The target was the bacterial addiction module antidote protein.

Target sequence: MDESRFRVFDAAEFLDSEEAIAAYVSDAMQDADPDRLLTALATVARARGMSRLAEATGLGRESLYKALRPGAKPRFDTILRIMKGLDIRLQATVMP

Starting minibinder sequence: SLEGARLRLYRVFAILKTKKGKEIPALIEVLIPDNATTIRVRFDIPPVLGIKEIEIVSVQLLQ

Computed backbone of the complex, before any changes:
């Protein structure tokens, strides 16, 4: 078996379209666990480029890492800035 | 070590098979109790990533 053909799993590698990103973030918001959303945004940020997100949001890279760590408590306006910087637009639906 | 006797770190070499038919070689590290008689690997991979099947190729004990 050629071990060199195996790479550490990273969900970011599967986020290669706008549709995949939208589905991934939407899935992370399905339950009441905010760490799932933070992790999902961090993964999308890596997929699209952390330096690009820093430039788009005006936040430093370290501030972005700190805001998106599991257990972080970022302000909601910070989350909205990050989502805008990732070209993610939130849409609400009313559950039946 | 004393703590290593309860959980052991394994490196799993797997082929991830997507719904679109792509096969991706991946390395996943898992912790398995040392009293396990069989290795059952639970991968924490969101279904929305389009991975329908995981074929385990090899498992290596790291500690």
């Amino acid at each position: 078996m050629d071990e060199s053909r195996f790479r550490v799993f990273d969900a970011a590698e599967f986020l290669d379209s706008e549709e995949a990103i939208a589905a991934y973030v939407s899935d992370a918001m399905q339950d009441a666990d905010p760490d799932r959303l933070l992790t999902a945004l961090a993964t999308v940020a890596r997929a699209r480029g952390m330096s690009r997100l820093a430039e788009a949001t005006g936040l430093g890279r370290e501030s972005l890492y700190k805001a998106l760590r599991p257990g972080a408590k970022p302000r909601f306006d910070t989350i909205l800035r990050i989502m805008k910087g990732l070209d993610i637009r939130l849409q609400a639906t009313v559950m039946p | 070590s004393l703590e290593g006797a309860r959980l052991r770190l394994y490196r799993v070499f797997a082929i991830l098979k997507t719904k679109k038919g792509k096969e991706i070689p991946a390395l996943i590290e898992v912790l398995i109790p040392d009293n396990a008689t069989t290795i059952r690997v639970r991968f924490d991979i969101p279904p929305v990533l389009g991975i329908k099947e995981i074929e385990i190729v090899s498992v290596q004990l790291l500690q």

Every structure and binding effect described here was predicted by computation, and none was measured.

## Step 1: Position 43

The first mutation, F43W, was predicted to bind better than the starting design. In a binder loop, Phe43 had made no lasting contact with the target, whereas Trp43 rested against target Phe9. The larger indole probably reached a nonpolar surface that the phenyl ring could not. This variant became the parent sequence, the basis for further mutations.

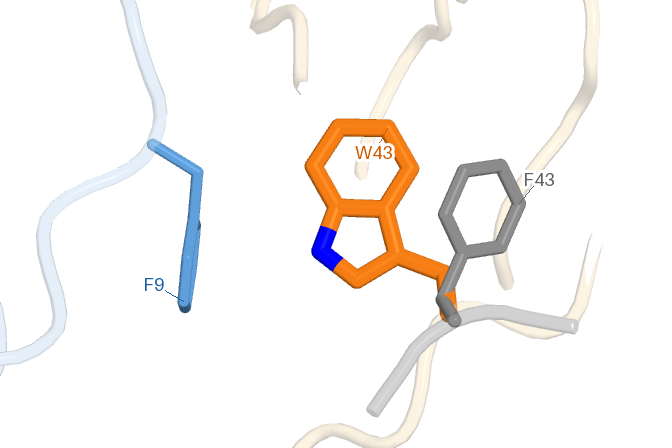
F43W beside target Phe9, with the old side chain in gray, the new one in orange and the target in blue. Dashes in these pictures mark polar contacts in a single prediction; the text goes by what most predictions agree on, which may be fewer bonds.

## Step 2: Positions 24 and 43

Combining I24Y with W43K left predicted binding about the same, so the parent sequence stayed. On the binder's second strand, Tyr24 met target Phe14 as isoleucine had. Lys43 gave up the contact with target Phe9, while binder Pro25 gained a backbone hydrogen bond to target Arg7. Gains may have offset losses, but the two mutations were not tested separately.

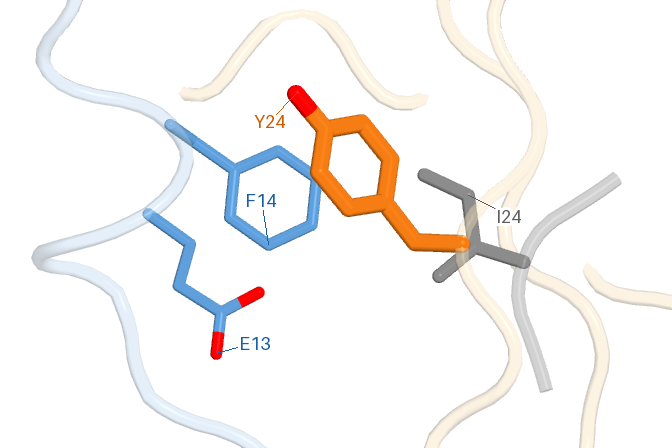
I24Y beside target Glu13 and Phe14.

## Step 3: Position 25

P25L made no appreciable difference to predicted binding and was not kept. Like proline, leucine at this second-strand position lay against target Arg5 and Phe6. It added a backbone hydrogen bond to target Arg7, but binder Ile15 lost touch with target Phe6, perhaps an even trade.

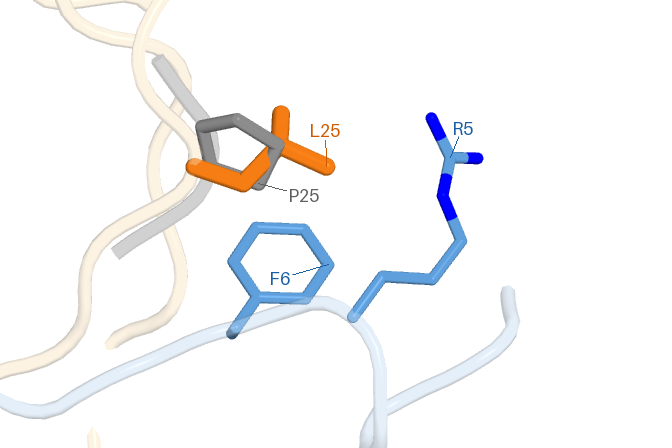
P25L with target Arg5 and Phe6.

## Step 4: Position 49

With L49F, the design was predicted to bind worse than the parent sequence, and leucine was retained. Both side chains at this loop position touched target Ala11, Phe14 and Tyr24, so the contacts alone did not explain the loss. A rigid, bulkier ring may have fitted that nonpolar patch less comfortably.

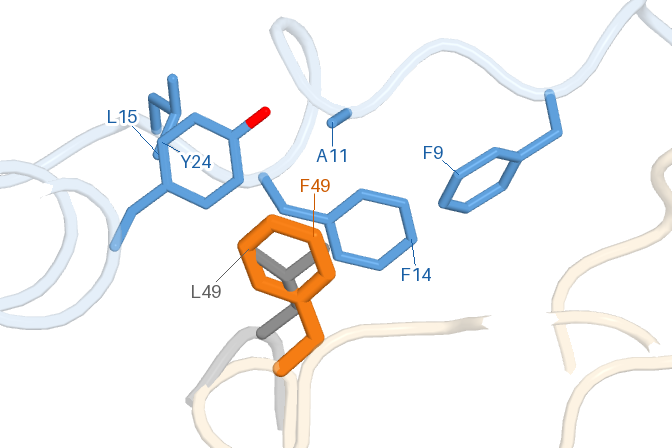
L49F among target Phe9, Ala11, Phe14, Leu15 and Tyr24.

## Step 5: Positions 24, 45 and 49

The triple mutant I24V, I45W and L49Q was predicted to bind worse and was set aside. The shorter Val24 no longer reached target Phe14, while Trp45 kept the loop's contact with target Phe9. Gln49 left target Ala11, Phe14 and Tyr24 for Glu19 and Ala23. Withdrawing nonpolar side chains from that patch was a plausible cause, though no single mutation could be blamed.

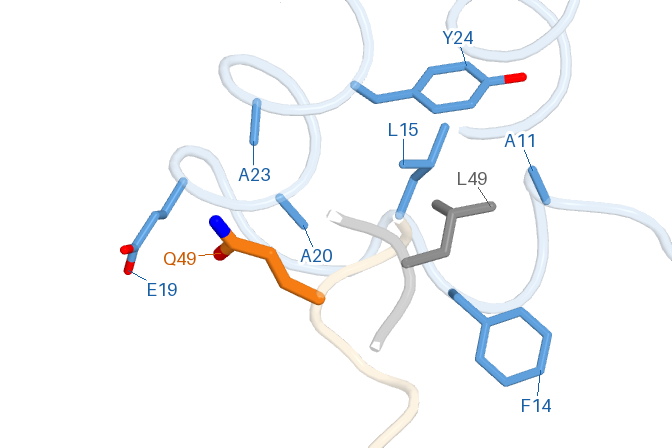
L49Q with target residues including Ala11, Phe14, Glu19, Ala23 and Tyr24.

## Step 6: Positions 51 and 60

Together, I51V and Q60K gave a design predicted to bind better, which became the parent sequence. In the loop, Val51 preserved isoleucine's contact with target Phe14. On the third strand, Lys60 turned glutamine's hydrogen bond with target Glu3 into a salt bridge. Binder Leu16 and Thr18 also reached target Phe14, and binder Lys22 hydrogen-bonded to the backbone of target Glu13. The charge pairing offered an appealing explanation, but its share was not isolated.

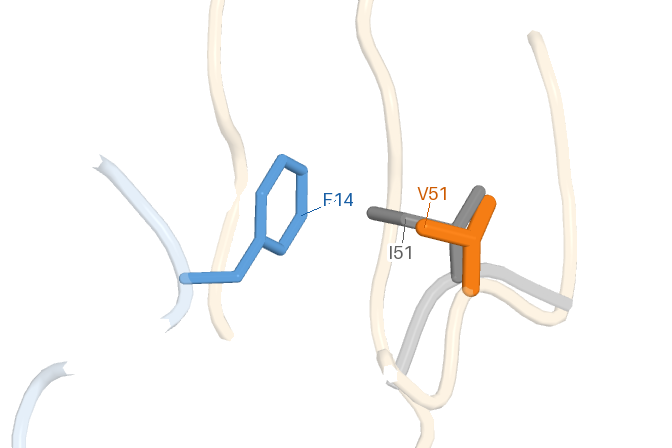
I51V next to target Phe14.

## Step 7: Positions 26 and 39

Predicted binding worsened when A26V was paired with I39A, and neither was kept. Val26, on the second strand, touched target Phe9 as alanine had, and loop position 39 had no persistent target contact in either form. Binder Ile15 and Leu27, however, both lost contact with target Phe6, suggesting a disturbed fit along the strands.

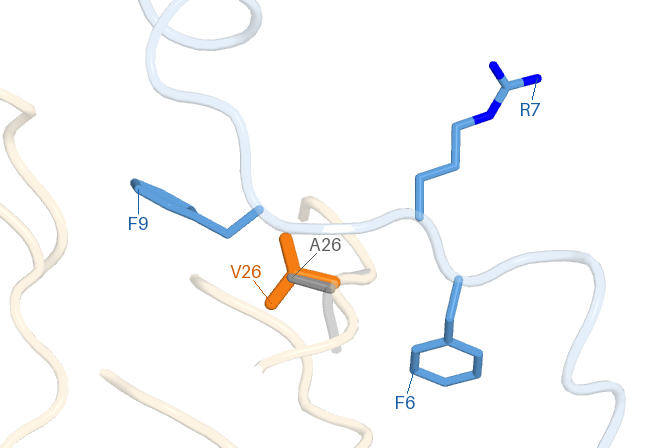
A26V, from the double mutant, with target Phe6, Arg7 and Phe9.

## Step 8: Position 26

A26V alone was also predicted to bind worse, so the parent sequence kept alanine. Valine still met target Phe9, and binder Pro25 gained a backbone hydrogen bond to target Arg7. But binder Leu27 lost its backbone bond to target Phe9, and binder Ile15 parted from target Phe6. The branched side chain probably needed more room than the closely paired backbones allowed.

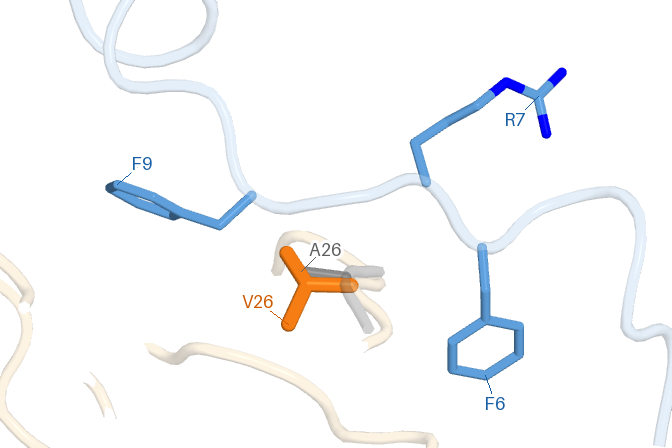
A26V alone, with target Phe6, Arg7 and Phe9.

## Step 9: Position 45

The I45V variant was predicted to bind worse than the parent sequence and was dropped. Valine still touched target Phe9, though with one carbon fewer to bury. Farther away, binder Thr18 left target Phe14, and binder Lys22 lost its hydrogen bond to target Glu13 and its salt bridge with target Asp16. The smaller side chain may have changed how this stretch of the target settled.

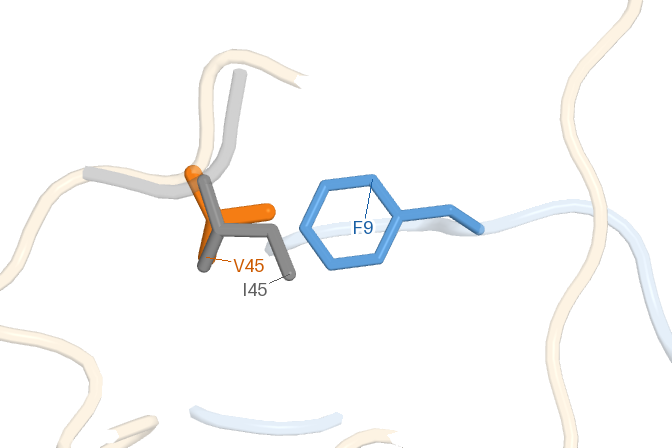
I45V beside target Phe9.

## Step 10: Positions 14 and 15

A14N and I15G, both on the first strand, made predicted binding far worse and were discarded. Ala14 had only grazed target Phe6, while Ile15 had rested against it. The variant could not be placed reliably on the target, so its contacts were unknown. Asparagine and glycine both tend to be poor strand formers, and the damage may have extended to the binder's own fold.

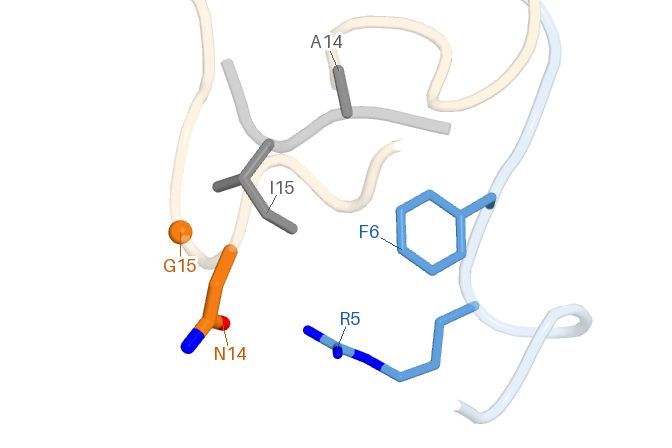
I15G and A14N near target Arg5 and Phe6, with the variant overlaid on the earlier design's pose.

## Step 11: Position 25

P25I was predicted to bind worse, and proline stayed. Isoleucine maintained the contacts with target Arg5 and Phe6, but binder Phe13 lost target Met1 and binder Ile15 lost target Phe6. Leucine had been tolerated here in an earlier parent sequence, where it gained a backbone hydrogen bond. Isoleucine gained none, possibly because it branches closer to the backbone.

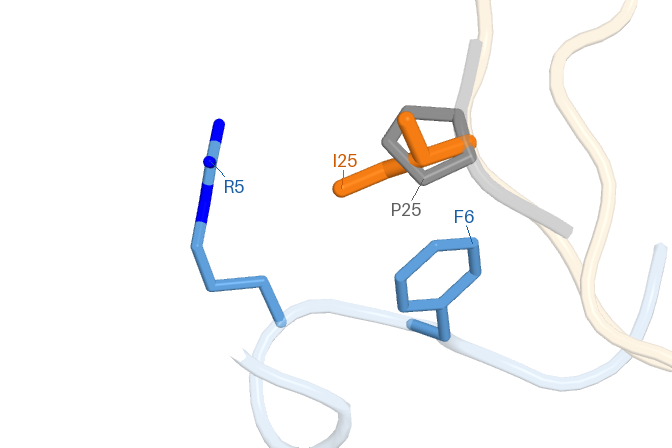
P25I with target Arg5 and Phe6.

## Step 12: Positions 13, 27 and 49

F13V, L27K and L49I together were predicted to bind about as well as the parent sequence and were not adopted. On the first strand, Val13 held target Phe6 but lost Met1 and Glu3. On the second, Lys27 preserved leucine's contacts, including the backbone bonds to target Arg7 and Phe9. Ile49 kept target Phe14 and exchanged Ala11 and Tyr24 for Phe9. A new hydrogen bond from binder Asp44 to target Tyr24 may have helped balance the losses.

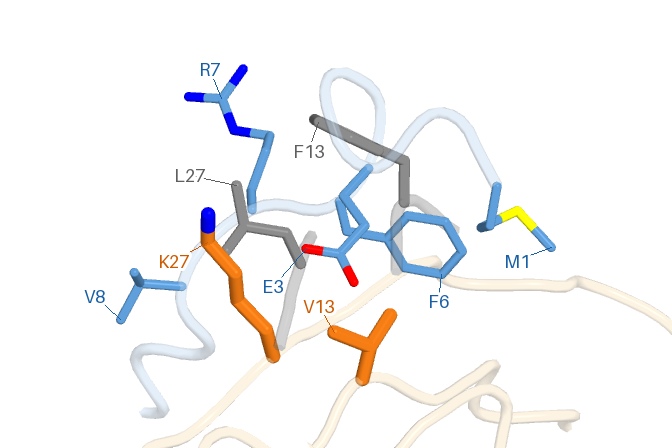
L27K and F13V with target Met1, Glu3, Phe6, Arg7 and Val8.

## Step 13: Positions 26 and 27

Pairing A26V with L27M produced a design predicted to bind worse, leaving the parent sequence in place. Val26 still touched target Phe9. Met27 kept target Phe6 and the backbone bond to Arg7, but lost leucine's packing against Arg7 and Val8 and the backbone bond to Phe9. That bond had also vanished with A26V alone, so methionine was not necessarily at fault.

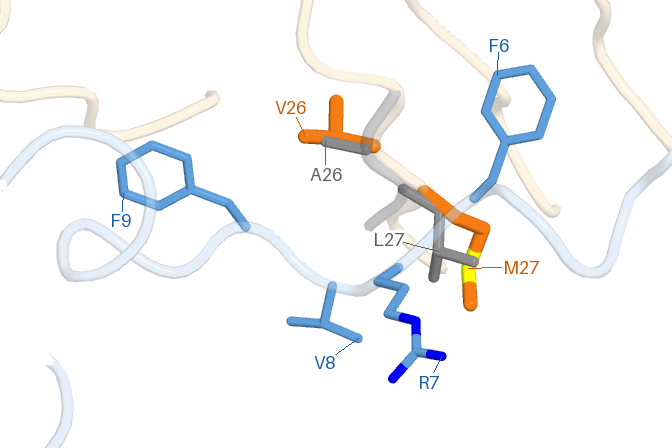
L27M and A26V along target Phe6, Arg7, Val8 and Phe9.

## Step 14: Positions 27 and 45

With L27Y and I45V, predicted binding was essentially unchanged, and the pair was not carried forward. Like leucine, Tyr27 lay along target Phe6, Arg7 and Val8, with backbone bonds to Arg7 and Phe9. Val45 remained against target Phe9. Because I45V alone had been unfavorable in the same parent sequence, tyrosine appeared to compensate, perhaps through its broader surface.

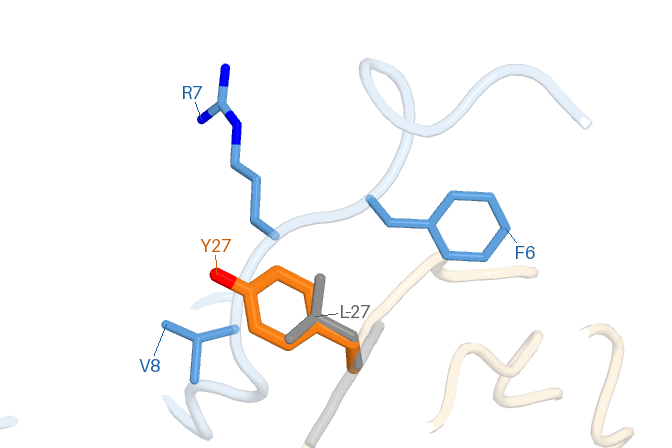
L27Y along target Phe6, Arg7 and Val8.

## Step 15: Positions 13, 27 and 28

The combination of F13Y, L27Y and I28T was predicted to bind far better and became the parent sequence. Tyr13 kept phenylalanine's contacts with target Met1, Glu3 and Phe6 and added a hydrogen bond to Glu3, whose carboxylate suits a hydroxyl partner. Tyr27 preserved leucine's contacts, and position 28, on the second strand, had no consistent target contact before or after.

Elsewhere, binder Asp44 gained packing and a hydrogen bond with target Tyr24, while binder Leu16 and Thr18 released target Phe14. Both tyrosines plausibly helped, but the gain belonged to the three mutations together.

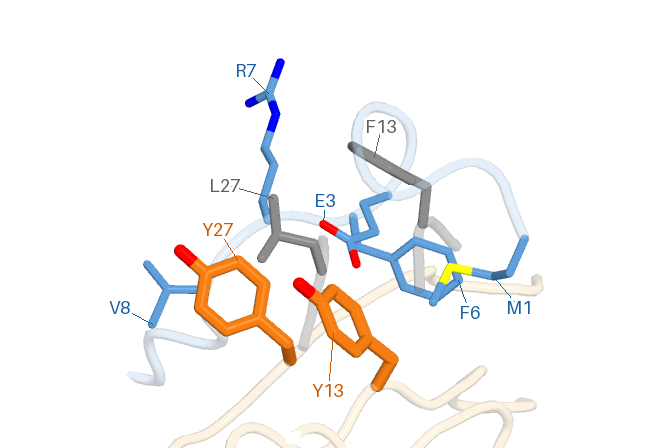
L27Y and F13Y with target Met1, Glu3, Phe6, Arg7 and Val8.

## Step 16: Positions 44 and 49

Against this parent sequence, D44S with L49G was predicted to bind far worse and was rejected. Ser44 lost aspartate's hydrogen bond and only brushed target Phe9, Ala11 and Tyr24. Leu49 had been nestled against target Phe9 and Phe14, whereas glycine merely skimmed Phe14 and Asp16. Binder Pro46 and Pro47 also lost contacts, suggesting that the whole loop had loosened.

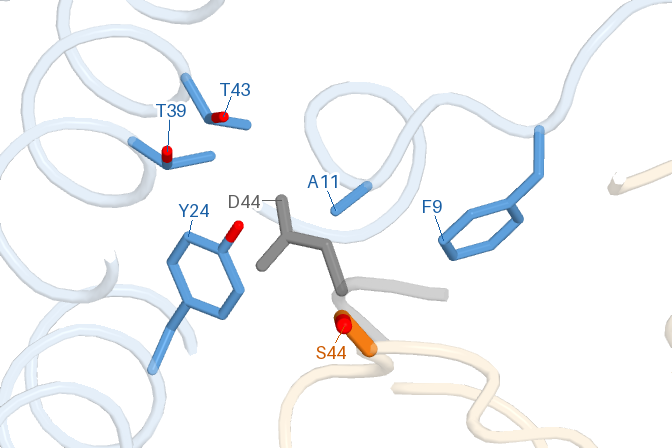
D44S with target Phe9, Ala11, Tyr24, Thr39 and Thr43.

## Step 17: Positions 46 and 49

P46V and L49N made predicted binding far worse, and the parent sequence stood. Pro46 had sat among target Phe9, Ala11, Leu15 and Tyr24, but valine reached only Leu15 and Ala20. Asn49 replaced leucine's packing with glancing contacts to target Phe14, Asp16 and Ala20. Losing proline's rigidity, placing an amide by aromatic rings, or both could have unseated the loop.

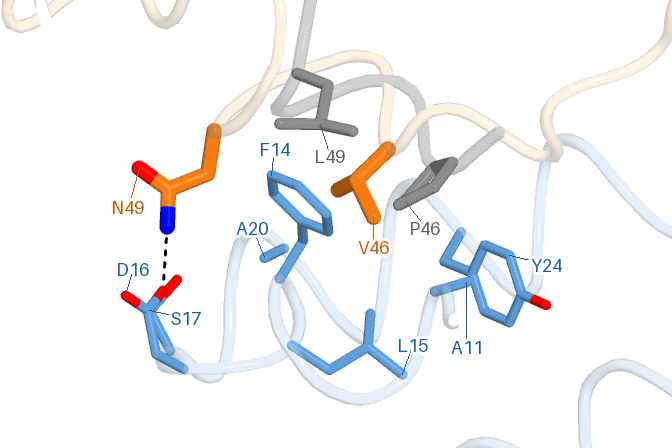
P46V and L49N with target residues including Ala11, Phe14, Leu15, Asp16, Ala20 and Tyr24.

## Step 18: Positions 44 and 57

A variant carrying D44P and V57I was predicted to bind worse and was not kept. Pro44 touched target Phe9 but gave up aspartate's packing and hydrogen bond with target Tyr24. On the third strand, Ile57 retained valine's contact with target Phe6 and lost Met1. Either loss could have contributed.

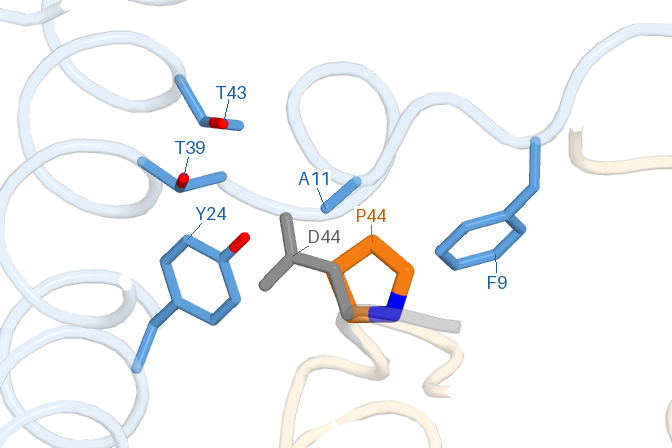
D44P with target Phe9, Ala11, Tyr24, Thr39 and Thr43.

## The resulting design

The best design came from step 15 and was predicted to bind far better than the start. It carried F13Y, L27Y, I28T, F43W, I51V and Q60K.

Final sequence: SLEGARLRLYRVYAILKTKKGKEIPAYTEVLIPDNATTIRVRWDIPPVLGVKEIEIVSVKLLQ

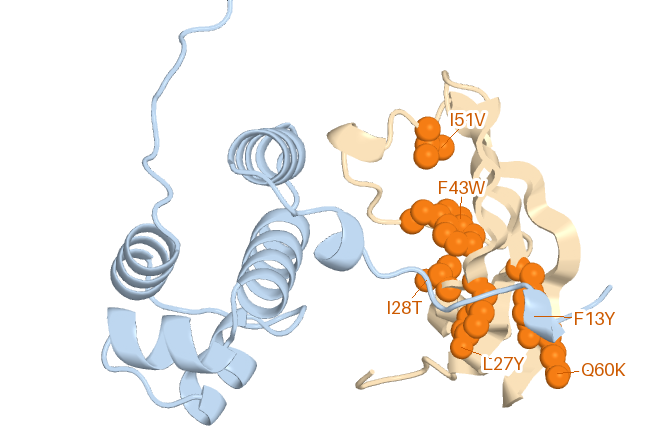
The final complex, with the target in pale blue, the binder in pale orange and side chains that differ from the start as orange spheres.

## What this target wanted

The predictions favored a binder strand whose backbone paired with target Arg7 and Phe9 through position 27. Tyrosine looked the most useful side chain there, with a small alanine at 26 and proline or leucine at 25. Around target Met1, Glu3 and Phe6, the favored design combined nonpolar packing from Tyr13 and Val57 with polar partners for the glutamate: a hydrogen bond from Tyr13 and a positive charge from Lys60.

They also favored a largely nonpolar binder loop over target Phe9, Phe14 and Tyr24, with Trp43, Pro46, Pro47 and Leu49 supplying packing and Asp44 hydrogen-bonding to the target tyrosine. Several of these preferences rested on combined mutations, and Trp43 had been replaceable in one such pair.

Single mutations argued against valine at binder positions 26 and 45, isoleucine at 25 and phenylalanine at 49. Combined mutations warned, less specifically, against glycine or polar amides at 49, replacing Asp44 or Pro46, and putting poor strand formers at 14 and 15.